# Minibinder mutations against a Tenacibaculum lipocalin-like protein

The target was a lipocalin-like domain-containing protein from Tenacibaculum.

Target sequence: MKKLLVLLIAMLSLFSCSSDDENLDPFVGTWKLFSNRQGEVNECEKKTTIIINESGTYSSSYYYEENNACTNGNATGVWENAGNGIYEIKESGSNQVELANITFKDNNKTFVITETDNDNGVTKTYTIVYKRK

Starting binder sequence: DERVEAIARALERAIAASNPDASPDGARGLRYQREDGVYRLFLVDADGTNHRLRSSDPDLFIALIASLLRDYPDLRAAAEEHMDPELLQ

Folding the sequences together gives this model.
Amino acid sequence: MKKLLVLLIAMLSLFSCSSDDENLDPFVGTWKLFSNRQGEVNECEKKTTIIINESGTYSSSYYYEENNACTNGNATGVWENAGNGIYEIKESGSNQVELANITFKDNNKTFVITETDNDNGVTKTYTIVYKRK
Amino acid sequence: DERVEAIARALERAIAASNPDASPDGARGLRYQREDGVYRLFLVDADGTNHRLRSSDPDLFIALIASLLRDYPDLRAAAEEHMDPELLQ
Repeated sequence: MKKLLVLLIAMLSLFSCSSDDENLDPFVGTWKLFSNRQGEVNECEKKTTIIINESGTYSSSYYYEENNACTNGNATGVWENAGNGIYEIKESGSNQVELANITFKDNNKTFVITETDNDNGVTKTYTIVYKRK
Repeated sequence: DERVEAIARALERAIAASNPDASPDGARGLRYQREDGVYRLFLVDADGTNHRLRSSDPDLFIALIASLLRDYPDLRAAAEEHMDPELLQ
């Protein structure tokens, strides 16, 4: 299926207080999907790219295999650093705000999302890795 | 649901009052959200792992919180200073 889409889940706050200075949030940049729950991604999924803008917006071009073809979709939204490794993300058109715990590694050239989700008593654990383009 | 709200606020207060270097049981961050009838709780461990609880059933959600807090007894105790401890029965 798709999914992919860990950053398609959004959260929001329109903060005008973001800094224009040299101290950029490590999340800002262009990132490529490296691995997901099933391990290192295939050649189609590797094209998945997320652009995180200092302005508090993001855009994503995501790729997944469907019927032996590489299918593409797009998403946009807003993001904010809520502190303690927690980011708030809101996809355009969604009224749902999502939280993403993001850990930066490799001198801020890699970010990792490690989650243990319990959805109505069903637990799933996954790790998703993006590398800076 | 008032029970869920009281528990969530107590947990957020307990985390906010803690010293980051001495976070109770390694519980470093916590966020609660309710949107479109769904309760969500997000708890970040000091190792960077987060726990996400999600349910539209308030009774189940409280039980999930209680189950999670079995691994965070000092956090539970700190939160119980800000709420009725019976809420987590």

All structures described here, and every gain or loss in binding, were computed rather than measured.

Step 1. The binder bearing L53H was predicted to engage the target more tightly than the reference (the best design so far, here the starting binder). In the binder's third strand, leucine and histidine both rested against target N118, but the polar ring may be a better neighbour for an amide. Nearby, binder T49 came against target T114 and E115, while binder R52 gave up its salt bridge to target D117 and gained a hydrogen bond to the backbone of target L99. L53H was carried forward.

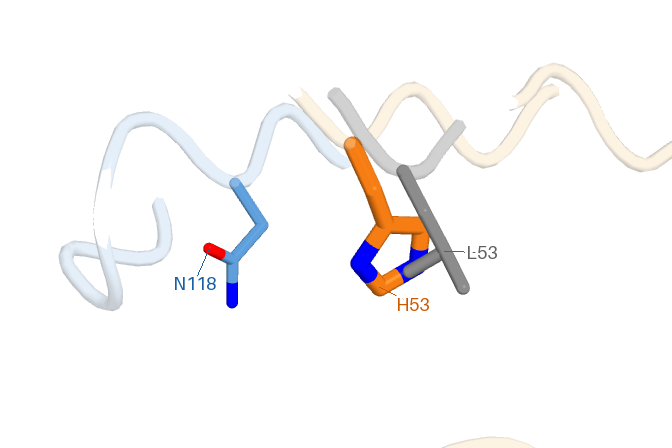
L53H beside target N118, with the old side chain in gray, the new one in orange and target residues in blue. Each close-up shows one of several predicted models, with close polar atoms joined by dashes; only those that persist from model to model count as bonds in the text.

Step 2. What E35K/R54H produced was weaker predicted binding. E35, in the binder's first strand, had hydrogen-bonded to target N95 and touched target Q96, whereas lysine made no lasting contact. In the third strand, histidine kept R54's backbone pairing with target N118 and N120 but replaced the salt bridge to target D119 with hydrogen bonds to D117 and D119. Either mutation could have been responsible, and neither was kept.

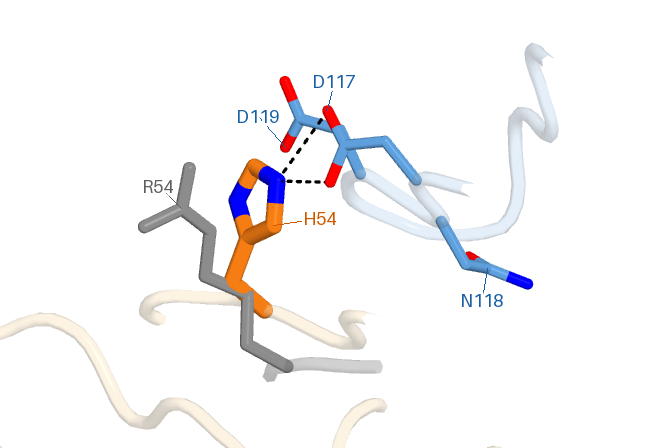
R54H with target D117, N118 and D119.

Step 3. R52T rendered the binder, in the prediction, far less potent at binding the target than the reference. From the third strand, R52 had formed salt bridges with target E98 and E115 and reached the backbone of target L99, while its own backbone paired with target T116 and N118. The variant could not be placed reliably on the target. Threonine suits strands, so the likelier problem was the loss of a long, positive side chain on an acidic surface. R52 stayed.

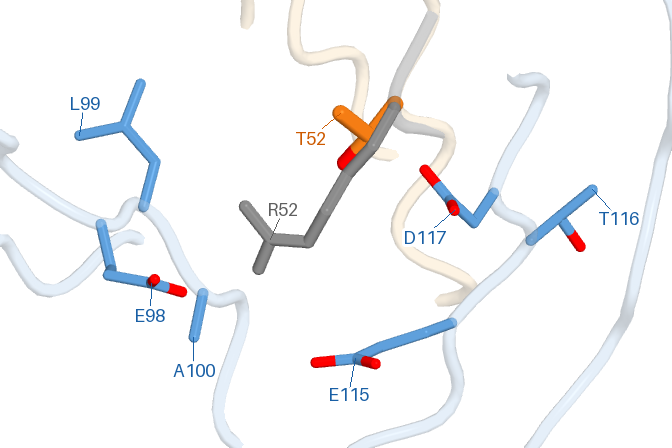
R52T with target E98, L99, A100, E115, T116 and D117.

Step 4. The binder bearing Q33R was predicted to engage the target less tightly than the reference. Q33, in the first strand, had hydrogen-bonded to the backbone of target V97. Arginine instead lay against target Q96 and formed a salt bridge with target E98, and binder R40 lost its contact with Q96. The new charge pair apparently did not repay what was displaced, and Q33 was retained.

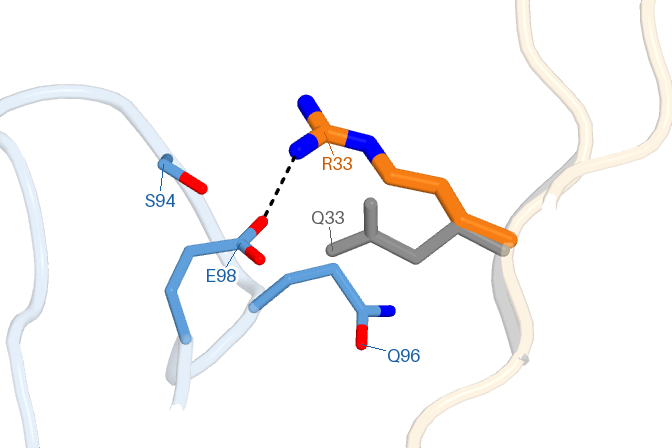
Q33R with target S94, Q96 and E98, with the old binder laid onto the new pose.

Step 5. What R54G produced was much weaker predicted binding, with no dependable model of the complex. Glycine removed the side chain that had lain along target D119 and paired with its charge. Its flexibility may also have loosened the backbone pairing with target N118 and N120, which histidine had preserved in step 2. The mutation was dropped.

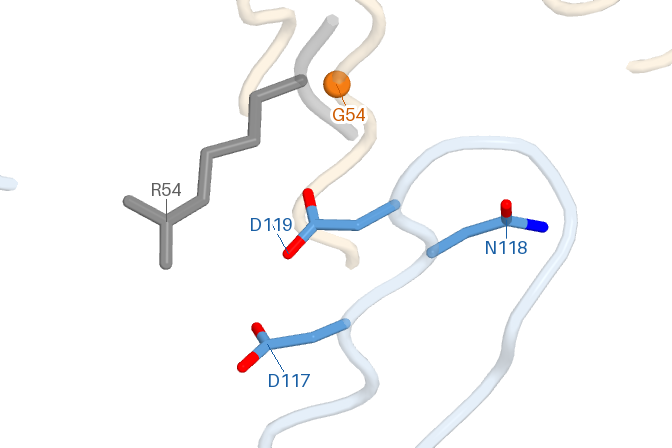
R54G with target D117, N118 and D119.

Step 6. F42R rendered the binder far less potent in predicted binding than the reference. F42, in the second strand, had covered target L99 and A100, and with arginine there the binder's placement became uncertain. A charged group was probably a poor partner for these nonpolar residues, even on a target rich in acidic side chains. The reference was unchanged.

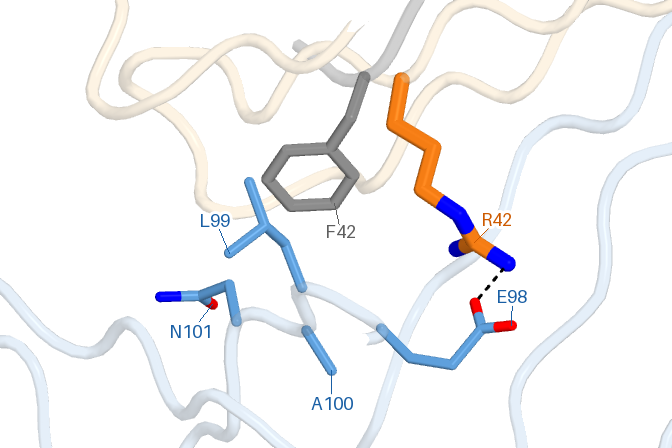
F42R with target E98, L99, A100 and N101.

Step 7. The binder bearing R31N was predicted to engage the target far less tightly than the reference. R31, in the first strand, had lain against target L99 and formed a salt bridge with target E88. Arginine can serve both roles, with its hydrocarbon stem and charged tip, while short, neutral asparagine is suited to neither. No trustworthy binding arrangement emerged, and R31 stayed.

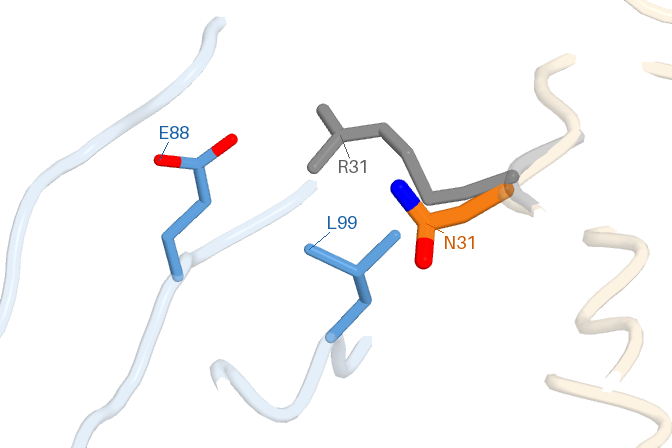
R31N with target E88 and L99, with the variant laid onto the earlier design's pose.

Step 8. What R28G/R31K produced was much weaker predicted binding, and the complex could not be modelled with confidence. Binder R28 had only grazed target N84 and I86. Lysine kept the charge at position 31 but may not have matched arginine's reach toward target E88, and glycine at 28 may have destabilized the first strand. The two effects could not be separated, and both mutations were discarded.

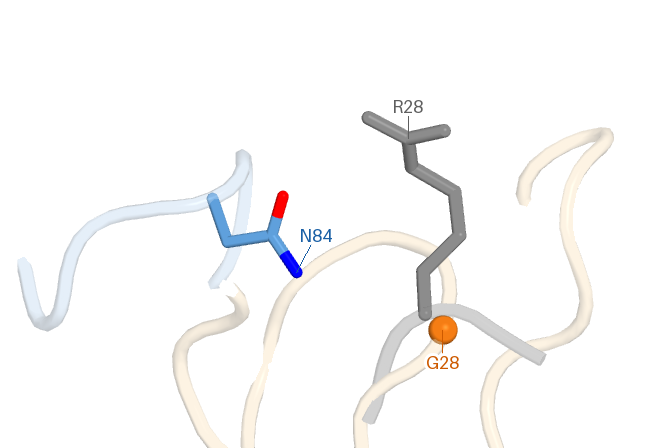
R28G near target N84, with the variant laid onto the earlier design's pose.

Step 9. T49V rendered the binder, by prediction, more potent at binding the target than the reference. In the third strand, valine lay against target T114 and E115 just as threonine had, and elsewhere binder R28 settled against target I86. Exchanging a hydroxyl for a methyl preserved the branched, strand-friendly shape and may have suited the nonpolar parts of those target side chains better. T49V joined L53H in the reference.

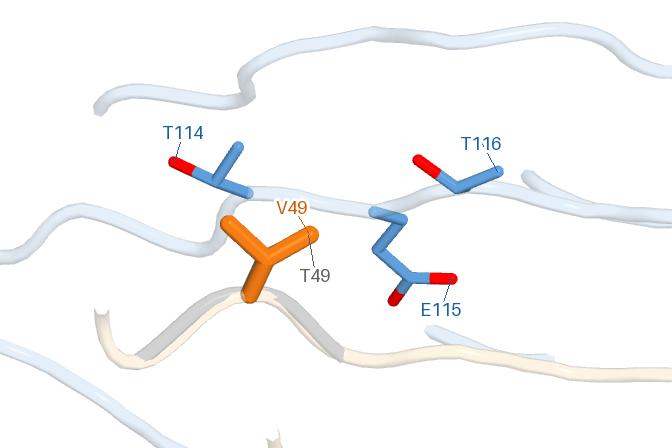
T49V with target T114, E115 and T116.

Step 10. The binder bearing R31I/L60W was predicted to engage the target less tightly than the reference. Isoleucine held neither of R31's partners, target E88 and L99. In the binder's second helix, tryptophan kept L60's contact with target N120 and extended to target G121. Binder R28 lost hydrogen bonds to target N84 and N101, and binder Q33 lost its bond to target V97. The first-strand losses may have outweighed the larger helix contact, but tryptophan was not tested alone. Neither mutation was kept.

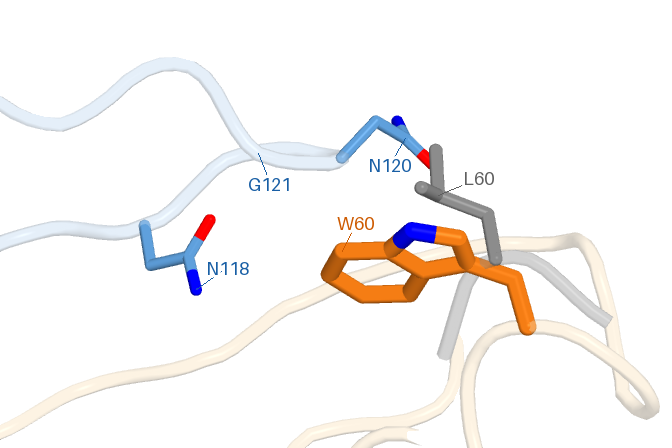
L60W with target N118, N120 and G121.

Step 11. What R31Y/Q33S produced was much weaker predicted binding, without a reliable placement on the target. Tyrosine could not supply R31's charge opposite target E88, and serine was probably too short to follow Q33 to target Q96 and the V97 backbone. The result fitted the earlier losses at these first-strand positions without showing which mattered more. The pair was discarded.

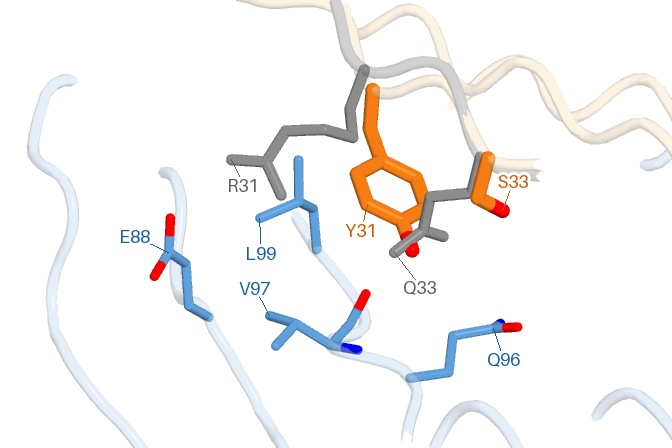
R31Y/Q33S with target E88, Q96, V97 and L99, with the variant laid onto the earlier design's pose.

Step 12. R40H/V49I rendered the binder far less potent in predicted binding than the reference. In the second strand, histidine exchanged R40's salt bridge to target E98 for a hydrogen bond and contact with target Q96. Isoleucine at 49 still touched target T114 but no longer E115, and binder R28 and F42 also lost contacts. The missing charge or the extra bulk could have shifted the fit, and neither mutation went forward.

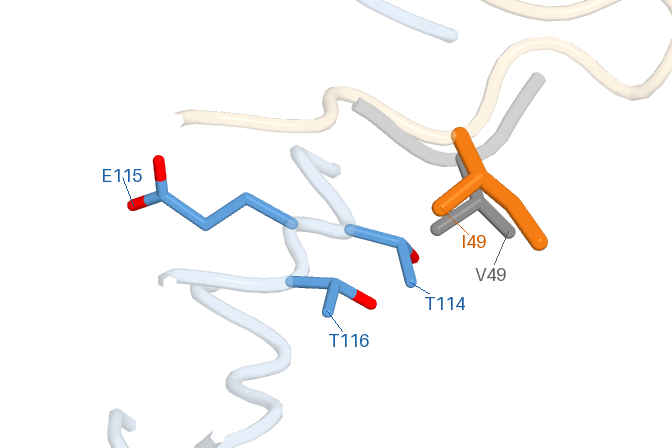
V49I with target T114, E115 and T116.

Step 13. The binder bearing Q33K/N50E was predicted to engage the target far less tightly than the reference, and its position was unresolved. N50, in the third strand, had nestled among target A100, N101 and E115, hydrogen-bonding to the backbones of target N101 and T114. Glutamate cannot donate such bonds and would bring a negative charge beside E115. Lysine also replaced the amide that had bonded to target V97, so N50E could not be blamed alone. Both were dropped.

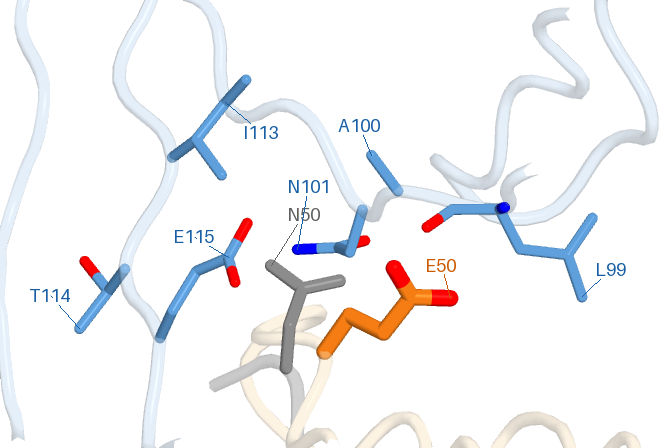
N50E with target L99, A100, N101, I113, T114 and E115, with the variant laid onto the earlier design's pose.

Step 14. What D47N produced was weaker predicted binding. Neither aspartate nor asparagine in this binder loop made a persistent target contact, although the distant bond from binder Q33 to target V97 disappeared. The contacts offered no direct explanation, and D47 stayed.

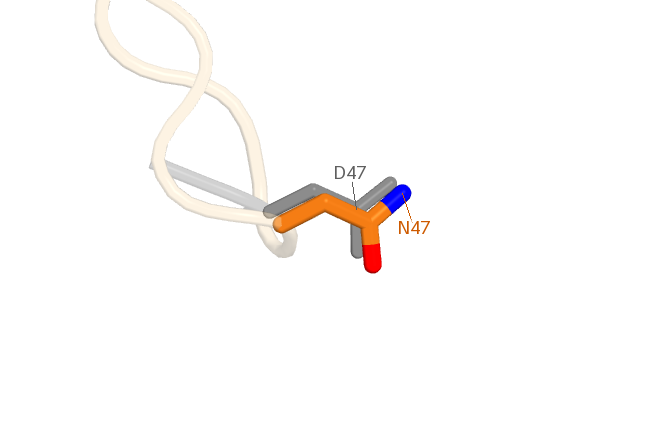
D47N, with no target residue close enough to be drawn.

Step 15. H51S rendered the binder, in the prediction, far less potent at binding the target than the reference, leaving no credible model of the complex. H51 had only brushed target T116, too little to explain the loss. Lying between binder N50 and R52, it may have helped hold the third strand in shape. H51 was retained.

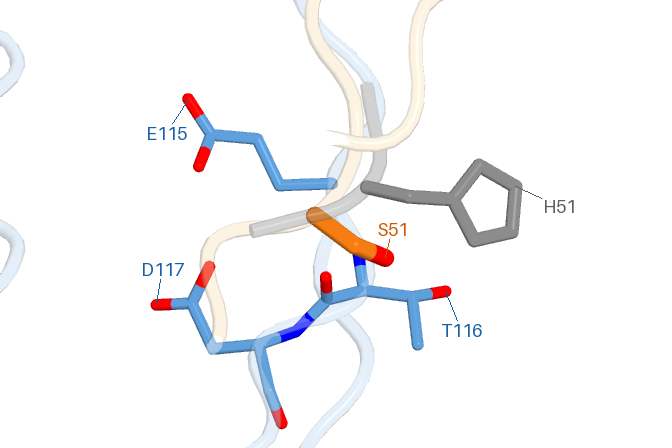
H51S with target E115, T116 and D117, with the variant laid onto the earlier design's pose.

Step 16. The binder bearing L64M was predicted to engage the target more tightly than the reference. From the second helix, leucine had touched target N118, and methionine reached N120 as well. Its longer, unbranched chain probably adapted better to the end of this target strand, although binder R28 lost its contact with target I86. L64M was carried forward.

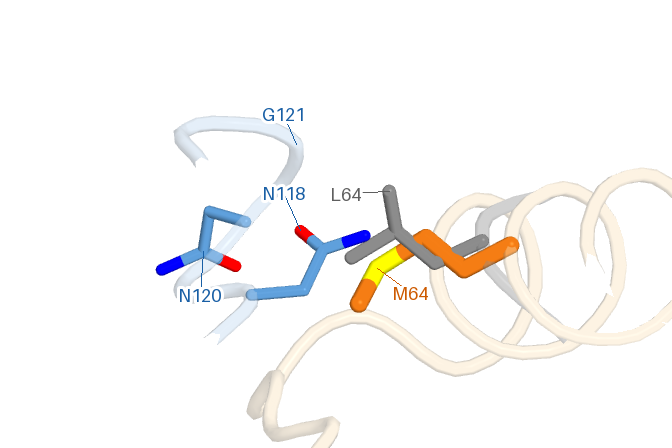
L64M with target N118, N120 and G121.

Step 17. What G29A/F42L produced was tighter predicted binding. In the first strand, G29 had scarcely reached target I86, and alanine placed a methyl against it. Leucine at 42 kept the contact with target L99 and gave up A100. Unlike the arginine of step 6, it left the site nonpolar, so an aromatic ring appeared dispensable there. Neither mutation was tested alone, and both entered the reference.

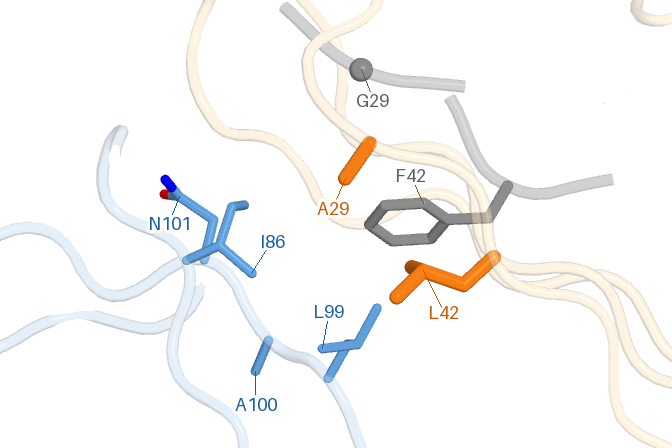
G29A/F42L with target I86, L99, A100 and N101.

Step 18. L60E rendered the binder far less potent in predicted binding than the reference. L60 had rested against target N120, but glutamate found no stable partner, and binder M64 also lost N120. A new hydrogen bond from binder H51 to target T116 did not compensate. A negative charge was probably unwelcome near target D117 and D119, and less able than leucine to cover N120. L60 stayed.

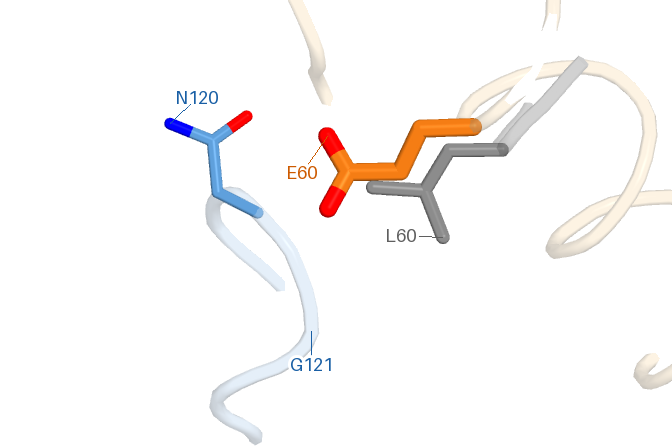
L60E with target N120 and G121.

The best design overall came from step 17 and carried G29A/F42L/T49V/L53H/L64M. Its predicted binding was far better than the starting binder's, and its interface was modelled with confidence.

Final binder sequence: DERVEAIARALERAIAASNPDASPDGARALRYQREDGVYRLLLVDADGVNHRHRSSDPDLFIAMIASLLRDYPDLRAAAEEHMDPELLQ

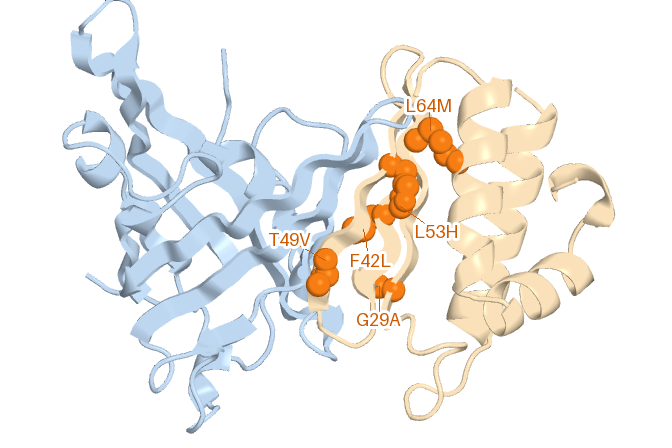
The whole final complex, with the target in pale blue, the binder in pale orange and the side chains that differ from the start as orange spheres.

The predictions favored a binder whose third strand paired with the target, through the backbones of binder N50, R52 and R54 and target T114, T116, N118 and N120. Long, positive side chains suited the surrounding acidic residues, with binder R31 opposite target E88, R52 opposite E115 and R54 opposite D119. Neutral amides at binder 33 and 50 supplied hydrogen bonds to the target backbone.

Modest nonpolar side chains were favored around this core: binder A29 and V44 at target I86, L42 at target L99, V49 at target T114, and L60 and M64 at target N120, with M64 also reaching N118. Histidine was preferred to leucine at binder 53, beside target N118.

The predictions argued against shortening the arginines at binder 31, 52 and 54, and against introducing arginine at 33 or 42 or glutamate at 60. Binder D47 and H51 were also best left alone, despite having little or no contact with the target.